# Mutations in an antibody Fv modelled against a molybdopterin synthase sulfur carrier subunit

The starting design was an antibody Fv positioned against the molybdopterin synthase sulfur carrier subunit of Thalassotalea. All structures and binding outcomes described here were computed, and none was measured.

Target sequence: MAETITIKFFASLREQLDCQDLTLELTQEMKSVQDVKLAIVKRHPNWADALEQSKLLSAVNHNMVSSDHAIAPNDEIAFFPPVTGG

Starting design: VH: EVQLVESGPALVKPTQTLTLTCSFSGFSLSSGPVAVSWIRQPPGKALEWLALILIVEGKDYITYSSSLKTRLTISKDTSKSQVVLTMTNMDPVDTATYYCARTPEELIPLGGPLDLWGRGTLVTVSS VL: QPVLTQPPSASGTPGQRVTISCSGSSSNLENNDVSWYQQVPGTAPKLLIYGDDERPSGVPDRFSGSKSATSASLAISGLQSEDEADYYCAALIYEDLTELVFGGGTKLTVL

Folding the sequences together gives this model.
């Protein structure tokens, strides 16, 4: 089997993208959380505004991380939106 | 009304593991999202943040103070509306008042402001 | 570890305006929102300011916040005796870790 990673979208981000989760094949280009975001946007250009927000939060395997955090096969990566209003 | 209450031992011996519980009333940890932090304050000294758990749709996402990371574990018990902090290898310098505090959904991206605090619980580590 | 530096003390007389500073590196403050807390001795801290300059409901408008690239400020106008307390700034640090960092605190005395 090809090596994969799992992506989860939460709260208003999930609703904005109409997508709860996504599985990606891990490529040599995908070294960090930031690289994963770029790969997702390449496949879904209409998601760019949501995924390129400056205060988007991310986690890897249930640990909150920065965008330069390294990724590995079978990692679960979660994204959380900035505040969507009260 | 929403409240947080810390509970745990008042006295701990050096090298023992401290377990603290933050109990919530007036809201559910399964409604989301919410973040809960633990903060400590040694007597007469500054506030020190220890750990955060972000709870989203019944799942948790965690970060720890980098200086204390190897000694800390934070978790939730949704059925009891509780967040639990465990700190290993206690030392007299760890004597402090320990607080839990929350960040509601609307404030999470704004630097994690803590809009509601428990009253705190004093933990003394004696020789 | 990132450090937020506050003066250890400040003072003023009733009716005066006082300012408490909170200094950090530009990478720690420019892109990170600052919050401020009031702690009356013997009590838990209370949120005064979030998002650099926003007041929660119930906080008087004589408390205000501002931020520049390397410094944040809490200003208290119309100083009152009940404002005597410790004041802490805090910021969430994004660069390497998602940690909340508190300043060292400022003890405000009302003369």
């Amino acid at each position: 089997m090809a090596e994969t990673i799992t992506i989860k979208f939460f709260a208003s981000l999930r609703e904005q993208l109409d997508c709860q989760d996504l599985t990606l094949e891990l490529t040599q280009e995908m070294k960090s959380v930031q690289d994963v975001k770029l790969a997702i946007v390449k496949r879904h250009p209409n998601w760019a505004d949501a995924l390129e927000q400056s205060k988007l939060l991310s986690a890897v395997n249930h640990n909150m991380v920065s965008s330069d955090h390294a990724i590995a096969p079978n990692d679960e990566i979660a994204f959380f939106p900035p505040v969507t209003g009260g | 009304e929403v409240q947080l209450v810390e509970s745990g031992p008042a006295l701990v011996k050096p090298t023992q593991t401290l377990t603290l519980t933050c109990s919530f009333s007036g809201f559910s940890l399964s409604s989301g999202p919410v973040a809960v932090s633990w903060i400590r304050q040694p007597p007469g000294k500054a506030l020190e943040w220890l750990a955060l758990i972000l709870i989203v749709e019944g799942k948790d996402y965690i970060t720890y103070s980098s200086s204390l990371k190897t000694r800390l574990t934070i978790s939730k018990d949704t059925s009891k509306s509780q967040v639990v902090l465990t700190m290993t290898n206690m030392d007299p310098v760890d004597t402090a008042t320990y607080y839990c505090a929350r960040t509601p959904e609307e404030l999470i991206p704004l630097g994690g402001p803590l809009d509601l605090w428990g009253r705190g619980t004093l933990v003394t580590v004696s020789s | 570890q990132p450090v937020l530096t506050q003066p250890p003390s400040a003072s003023g007389t009733p009716g005066q305006r006082v300012t408490i500073s909170c200094s950090g590196s530009s990478s720690n403050l420019e892109n990170n929102d600052v919050s401020w807390y009031q702690q009356v001795p013997g009590t838990a801290p209370k949120l005064l300011i979030y998002g650099d300059d926003e007041r929660p409901s119930g906080v008087p408008d004589r408390f205000s916040g501002s931020k520049s690239a390397t410094s944040a400020s809490l200003a208290i106008s119309g100083l009152q005796s009940e404002d005597e307390a410790d004041y802490y700034c805090a910021a969430l640090i994004y660069e390497d870790l998602t940690e909340l960092v508190f300043g060292g605190g400022t003890k405000l005395t009302v003369l």

Residues are numbered sequentially along each chain. In CDR-H2, heavy-chain Leu54, Val56 and Tyr61 covered a largely nonpolar target surface around Phe10, Met64 and Phe80, and heavy-chain Glu57 formed a salt bridge with target Arg14. Heavy-chain Ile62 made backbone hydrogen bonds with target His62 and Met64, while Pro109 in CDR-H3 rested on target Pro82 and Val83. Light-chain Asp33 paired with target Lys55, and light-chain Thr98 touched target Met64. Each variant was compared with its parent, the best design up to that point.

## Heavy-chain Leu54Asp with light-chain Glu54Lys, Leu97Asn and Glu99Leu

This variant was predicted to bind far more weakly, and could not be placed reliably on the target. Only heavy-chain Leu54 had made steady contact, against target Met64 and Phe80. A carboxylate between those nonpolar groups was a plausible cause, although the light-chain mutations may have contributed.

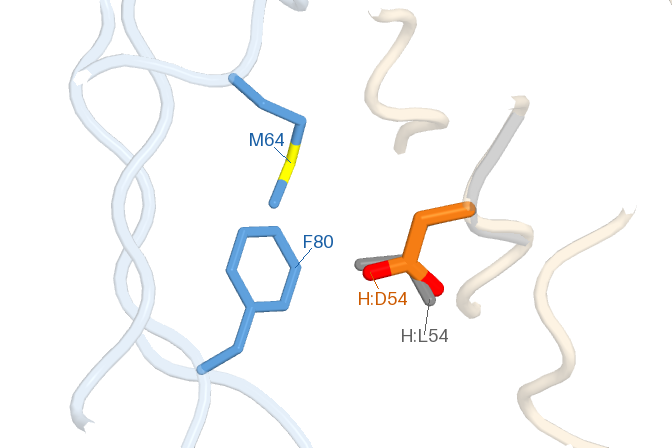
Heavy-chain Leu54Asp, superimposed on the parent's pose near target Met64 and Phe80, with the old side chain gray, the new one orange and target residues blue. Each close-up shows one of several predicted models, with close polar atoms joined by dashes; the text follows the consensus of the predictions, so the two can differ.

## Heavy-chain Tyr61Ile

Tyr61Ile was predicted to be severely damaging, and no dependable binding mode emerged. The tyrosine had lain among target Phe10, Ala59, His62, Met64, Ala78 and Phe80. Isoleucine is hydrophobic but shorter and branched, and probably could not fill the space occupied by a flat ring.

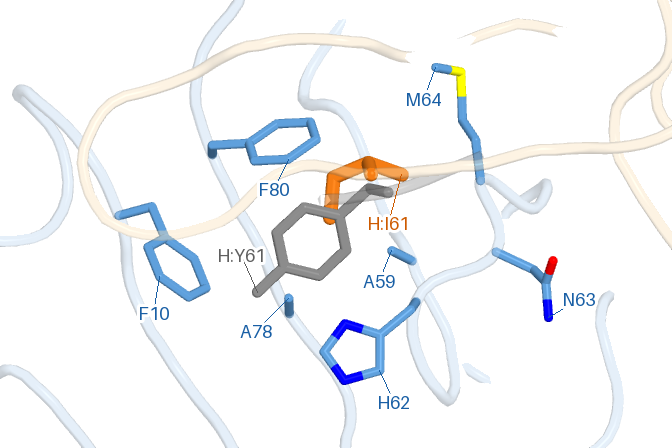
Heavy-chain Tyr61Ile among target Phe10, His62, Met64 and Phe80.

## Heavy-chain Tyr61Asn

Asparagine at the same position was predicted to diminish binding sharply, again leaving the pose uncertain. A small polar amide offers little surface to target Phe10, Met64 and Phe80, which suggested that the site needed both bulk and nonpolar character.

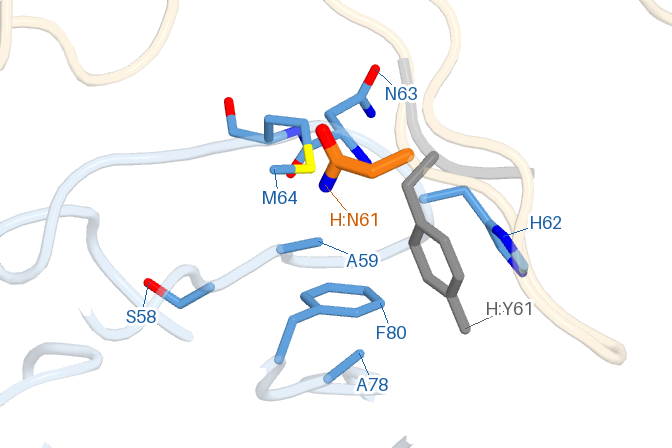
Heavy-chain Tyr61Asn, superimposed on the parent's pose near target His62, Met64 and Phe80.

## Heavy-chain Glu57Thr

The prediction for Glu57Thr was strongly deleterious, with no trustworthy complex. Glutamate had lain against target Phe10 while pairing with target Arg14. Neutral threonine cannot form that salt bridge, so the missing charge was a likely explanation.

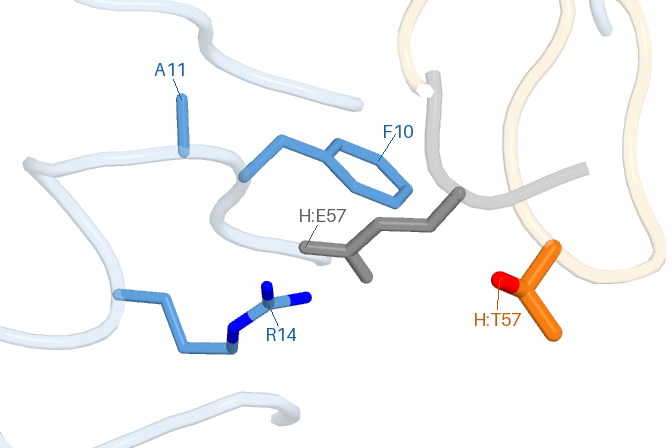
Heavy-chain Glu57Thr beside target Phe10, Ala11 and Arg14.

## Heavy-chain Tyr61Phe with light-chain Leu97Met

Together these mutations were predicted to be beneficial, and the variant became the parent. Heavy-chain Phe61 retained the tyrosine's contacts, so the hydroxyl appeared dispensable. Neither leucine nor methionine at light-chain position 97 touched the target consistently. The contacts therefore did not explain the gain.

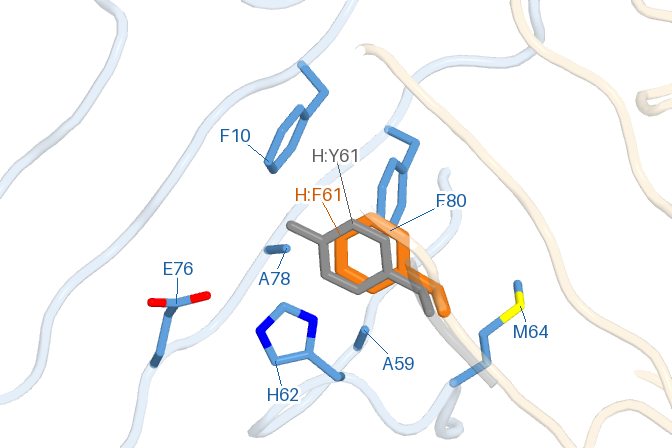
Heavy-chain Tyr61Phe among target Phe10, His62, Met64 and Phe80.

## Heavy-chain Leu54Val and Ile108Arg with light-chain Asp96Tyr

This combination was inferior by the score, and the pose shifted. Heavy-chain Val54 lost the leucine's contact with target Met64, while Arg108 exchanged a marginal contact with target Leu57 for packing on Val83. Light-chain Tyr96 no longer grazed target Ser66. The light chain gained contacts with target Lys55 and Leu57, but heavy-chain Pro109 left target Pro82. No single mutation could be held responsible.

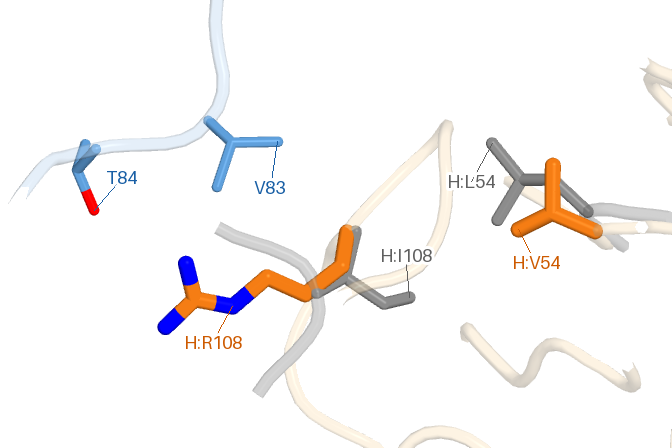
Heavy-chain Ile108Arg and Leu54Val with target Val83 and Thr84, the parent superimposed on the new pose.

## Heavy-chain Glu57Asp, Glu106Gly and Gly112Phe

These mutations were jointly predicted to boost binding and were carried forward. Asp57 preserved the glutamate's contact with target Phe10, hydrogen bond to the Ala11 backbone and salt bridge with Arg14, suggesting that charge mattered more than length. Position 106 still only brushed target Val83. Phe112 reached target Leu57 and Met64, where glycine had made no steady contact. Light-chain Asp96 also gained hydrogen bonds to target Ser66 and His69, and light-chain Met97 met target Val65. The added ring was a plausible contributor but was not tested alone.

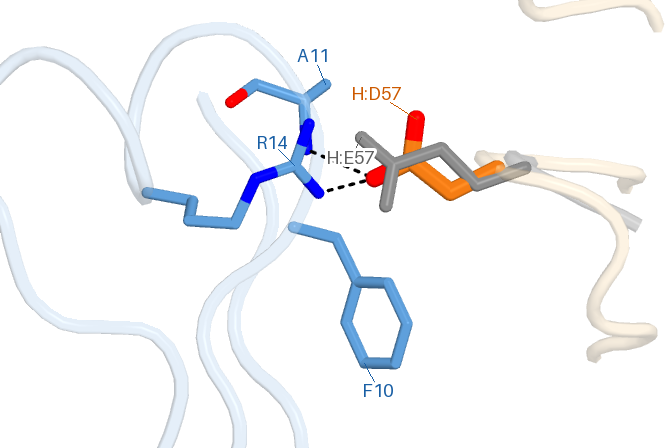
Heavy-chain Glu57Asp beside target Phe10, Ala11 and Arg14.

## Heavy-chain Pro109Phe

With Pro109Phe the design was predicted to bind more tightly, and it replaced the parent. Proline had touched only target Pro82 and Val83, whereas phenylalanine extended to Leu57, Phe80 and Pro81 as well. Light-chain Tyr94 also met target Leu57. The larger ring probably buried nonpolar surface beyond the reach of proline.

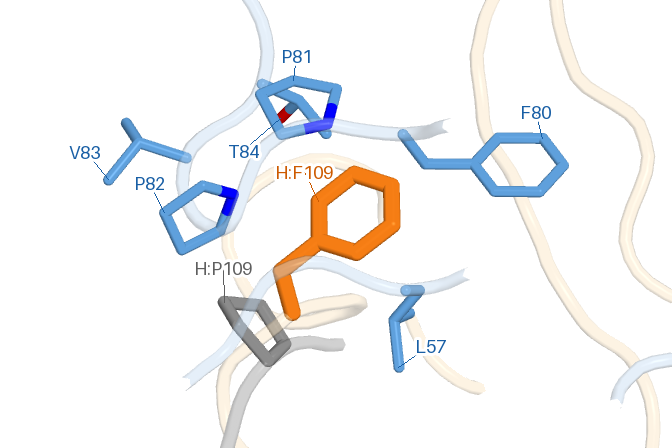
Heavy-chain Pro109Phe against target Leu57, Phe80, Pro81, Pro82 and Val83.

## Light-chain Thr98Ile

Thr98Ile was predicted to be advantageous and was retained. Isoleucine kept the backbone hydrogen bond and packing with target Met64, and replaced a hydrogen bond to the target Val65 backbone with packing against that residue. Light-chain Met97 gained contact with target Asn63, while light-chain Tyr94 left target Leu57. A nonpolar side chain of similar branched shape apparently suited this site better.

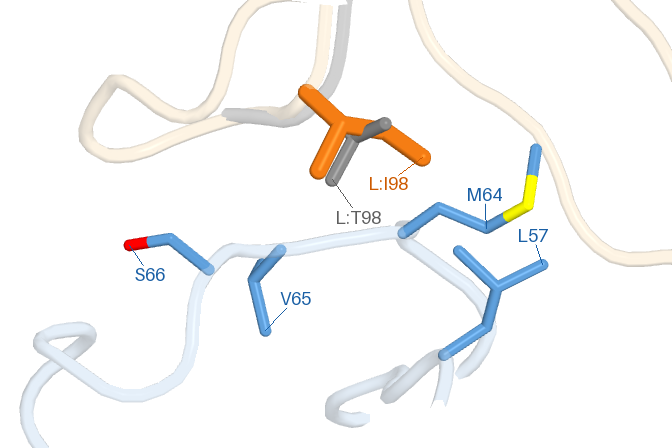
Light-chain Thr98Ile beside target Met64 and Val65.

## Light-chain Asn31Ser, Asp33Pro and Asp96Asn

The predicted effect of this set was about neutral, so the parent was kept. Ser31 leaned more fully on target Lys55, but Pro33 gave up the salt bridge to that lysine and lay against target Val83, Thr84 and Gly85. Asn96 held target Ser66 through backbone hydrogen bonding but lost His69. Heavy-chain Phe109 traded packing on target Pro82 and Val83 for a backbone hydrogen bond with Thr84. Gains and losses may have cancelled.

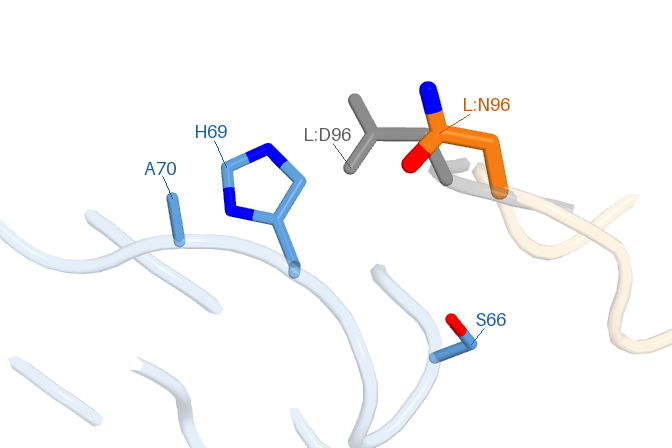
Light-chain Asp96Asn near target Ser66, His69 and Ala70.

## Heavy-chain Leu54Asn

Leu54Asn was predicted to be highly deleterious. Asparagine still touched target Met64 but lost Phe80. Heavy-chain Phe109 also lost target Leu57 and Phe80, and heavy-chain Thr63 lost target Met64. Since asparagine is close to leucine in size, its polarity probably unsettled the surrounding hydrophobic cluster.

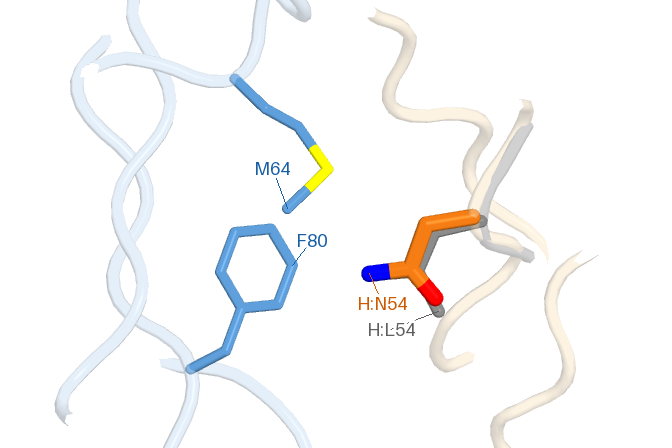
Heavy-chain Leu54Asn beside target Met64 and Phe80.

## Heavy-chain Ser31Thr, Leu54Phe, Lys59Glu and Asp60Ser

This variant was superior by the score and became the parent. Phe54 met target Met64 and Phe80 as leucine had, perhaps filling the space more completely. Thr31 stayed clear of the target, and Ser60 preserved the backbone hydrogen bond to target His62. Glu59, like lysine, lay on target Phe10, but brought a potentially repulsive charge near target Glu76. Light-chain Asp96 added hydrogen bonding to target Ser66. The gain belonged to the set as a whole.

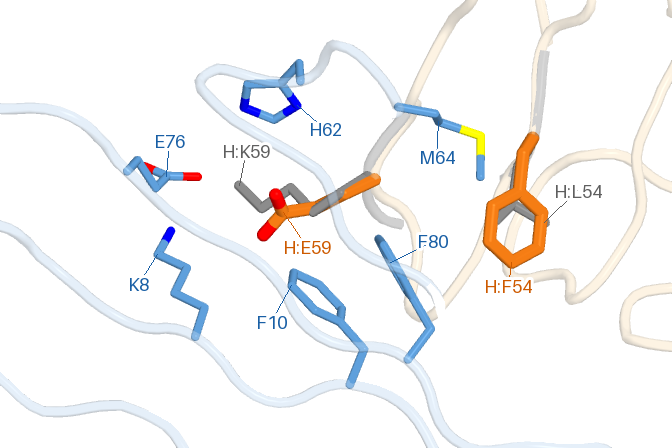
Heavy-chain Lys59Glu and Leu54Phe near target Phe10, Met64, Glu76 and Phe80.

## Heavy-chain Phe54Tyr and Phe61Ile with light-chain Ile98Leu

Much weaker binding was predicted for this combination. Heavy-chain Tyr54 exchanged target Phe80 for Leu57, and Ile61 lost target Phe10 and Ala78. Heavy-chain Val56 and Phe112 lost target Phe10 and Leu57, respectively. Light-chain Leu98 kept the isoleucine's contacts and added target Ser66. Isoleucine at heavy-chain position 61 was the likeliest cause, given its earlier effect alone.

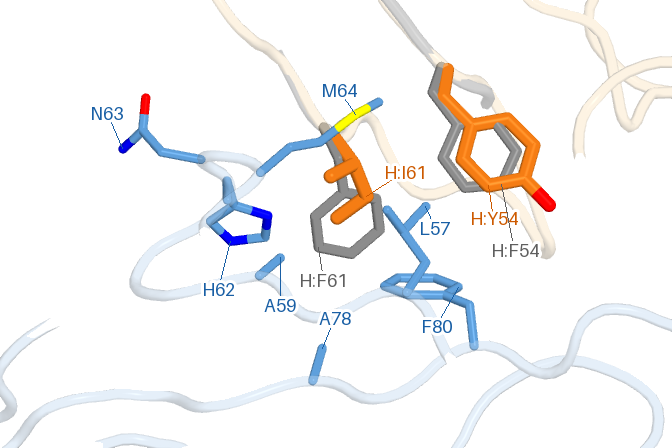
Heavy-chain Phe61Ile and Phe54Tyr near target Leu57, Met64, Ala78 and Phe80.

## Heavy-chain Phe112Tyr

Adding this hydroxyl was predicted to diminish binding. Tyrosine contacted target Leu57 and Met64 just as phenylalanine had, although light-chain Asp96 lost a hydrogen bond to target Ser66. The contacts explained little, but a polar group may have been costly in these nonpolar surroundings.

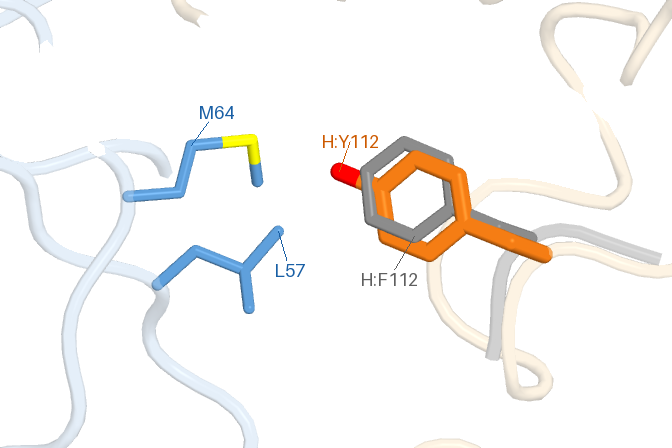
Heavy-chain Phe112Tyr against target Leu57 and Met64.

## Heavy-chain Phe54Val with light-chain Ile98Arg

The pair was predicted to be very damaging. Heavy-chain Val54 lost target Phe80 and only skimmed Met64. Light-chain Arg98 kept the contacts with target Met64 and Val65 but placed a charge beside them, and light-chain Asp96 lost its hydrogen bond to target His69. Either an underfilled site or the new charge could have accounted for the decline.

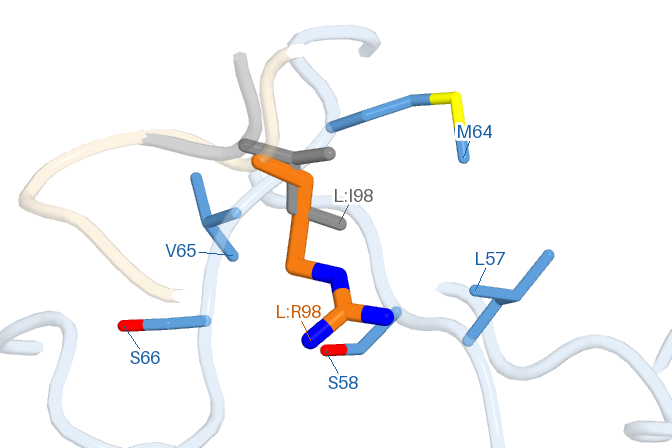
Light-chain Ile98Arg near target Leu57, Met64, Val65 and Ser66.

## Heavy-chain Ile108Leu with light-chain Ile98Phe

This variant was predicted to bind more weakly than the parent. Heavy-chain Leu108 rested on target Thr84, whereas isoleucine had brushed Leu57. Light-chain Phe98 held target Met64 but exchanged Val65 for Leu57. Heavy-chain Phe112 lost target Met64, possibly through crowding by the new ring, although the two mutations were not separated.

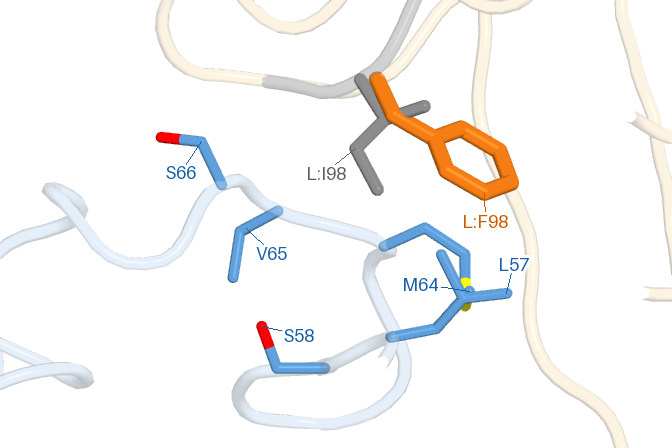
Light-chain Ile98Phe near target Leu57, Met64, Val65 and Ser66.

## The final design and the preferences of the target

The best design carried heavy-chain Ser31Thr, Leu54Phe, Glu57Asp, Lys59Glu, Asp60Ser, Tyr61Phe, Glu106Gly, Pro109Phe and Gly112Phe, with light-chain Leu97Met and Thr98Ile. It was predicted to bind far more tightly than the starting design, with a confidently modelled interface.

Final design: VH: EVQLVESGPALVKPTQTLTLTCSFSGFSLSTGPVAVSWIRQPPGKALEWLALIFIVDGESFITYSSSLKTRLTISKDTSKSQVVLTMTNMDPVDTATYYCARTPEGLIFLGFPLDLWGRGTLVTVSS VL: QPVLTQPPSASGTPGQRVTISCSGSSSNLENNDVSWYQQVPGTAPKLLIYGDDERPSGVPDRFSGSKSATSASLAISGLQSEDEADYYCAALIYEDMIELVFGGGTKLTVL

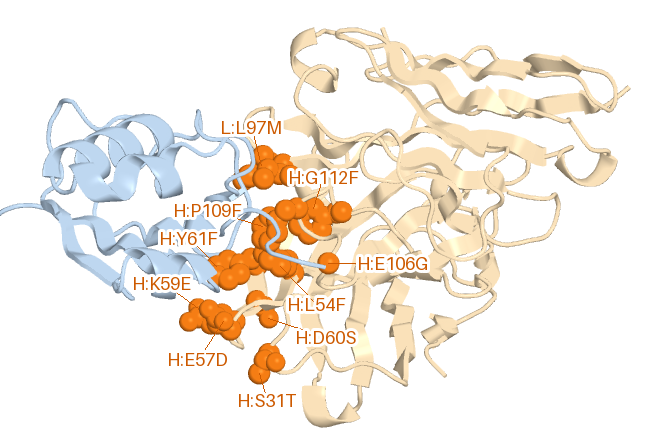
The final complex, with the target pale blue, the binder pale orange and side chains that differ from the start as orange spheres.

The predictions favored hydrophobic coverage of target Phe10, Leu57, Met64, Phe80 and the Pro81 to Val83 loop. This meant an aromatic ring at heavy-chain position 61, leucine or phenylalanine at 54, and phenylalanine at 109 and 112, with isoleucine at light-chain position 98. They also favored an acidic residue at heavy-chain position 57, facing target Arg14. Backbone hydrogen bonds from heavy-chain Ile62 and light-chain Asp96 and Ile98 to the target's His62 to Ser66 loop completed the interface.

The predictions argued against removing the ring at heavy-chain position 61 or the charge at 57, placing a small polar residue at 54, or adding a hydroxyl at 112. Valine or tyrosine at heavy-chain position 54 and leucine, arginine or phenylalanine at light-chain position 98 appeared only in unfavorable combinations, so the case for avoiding them was less certain.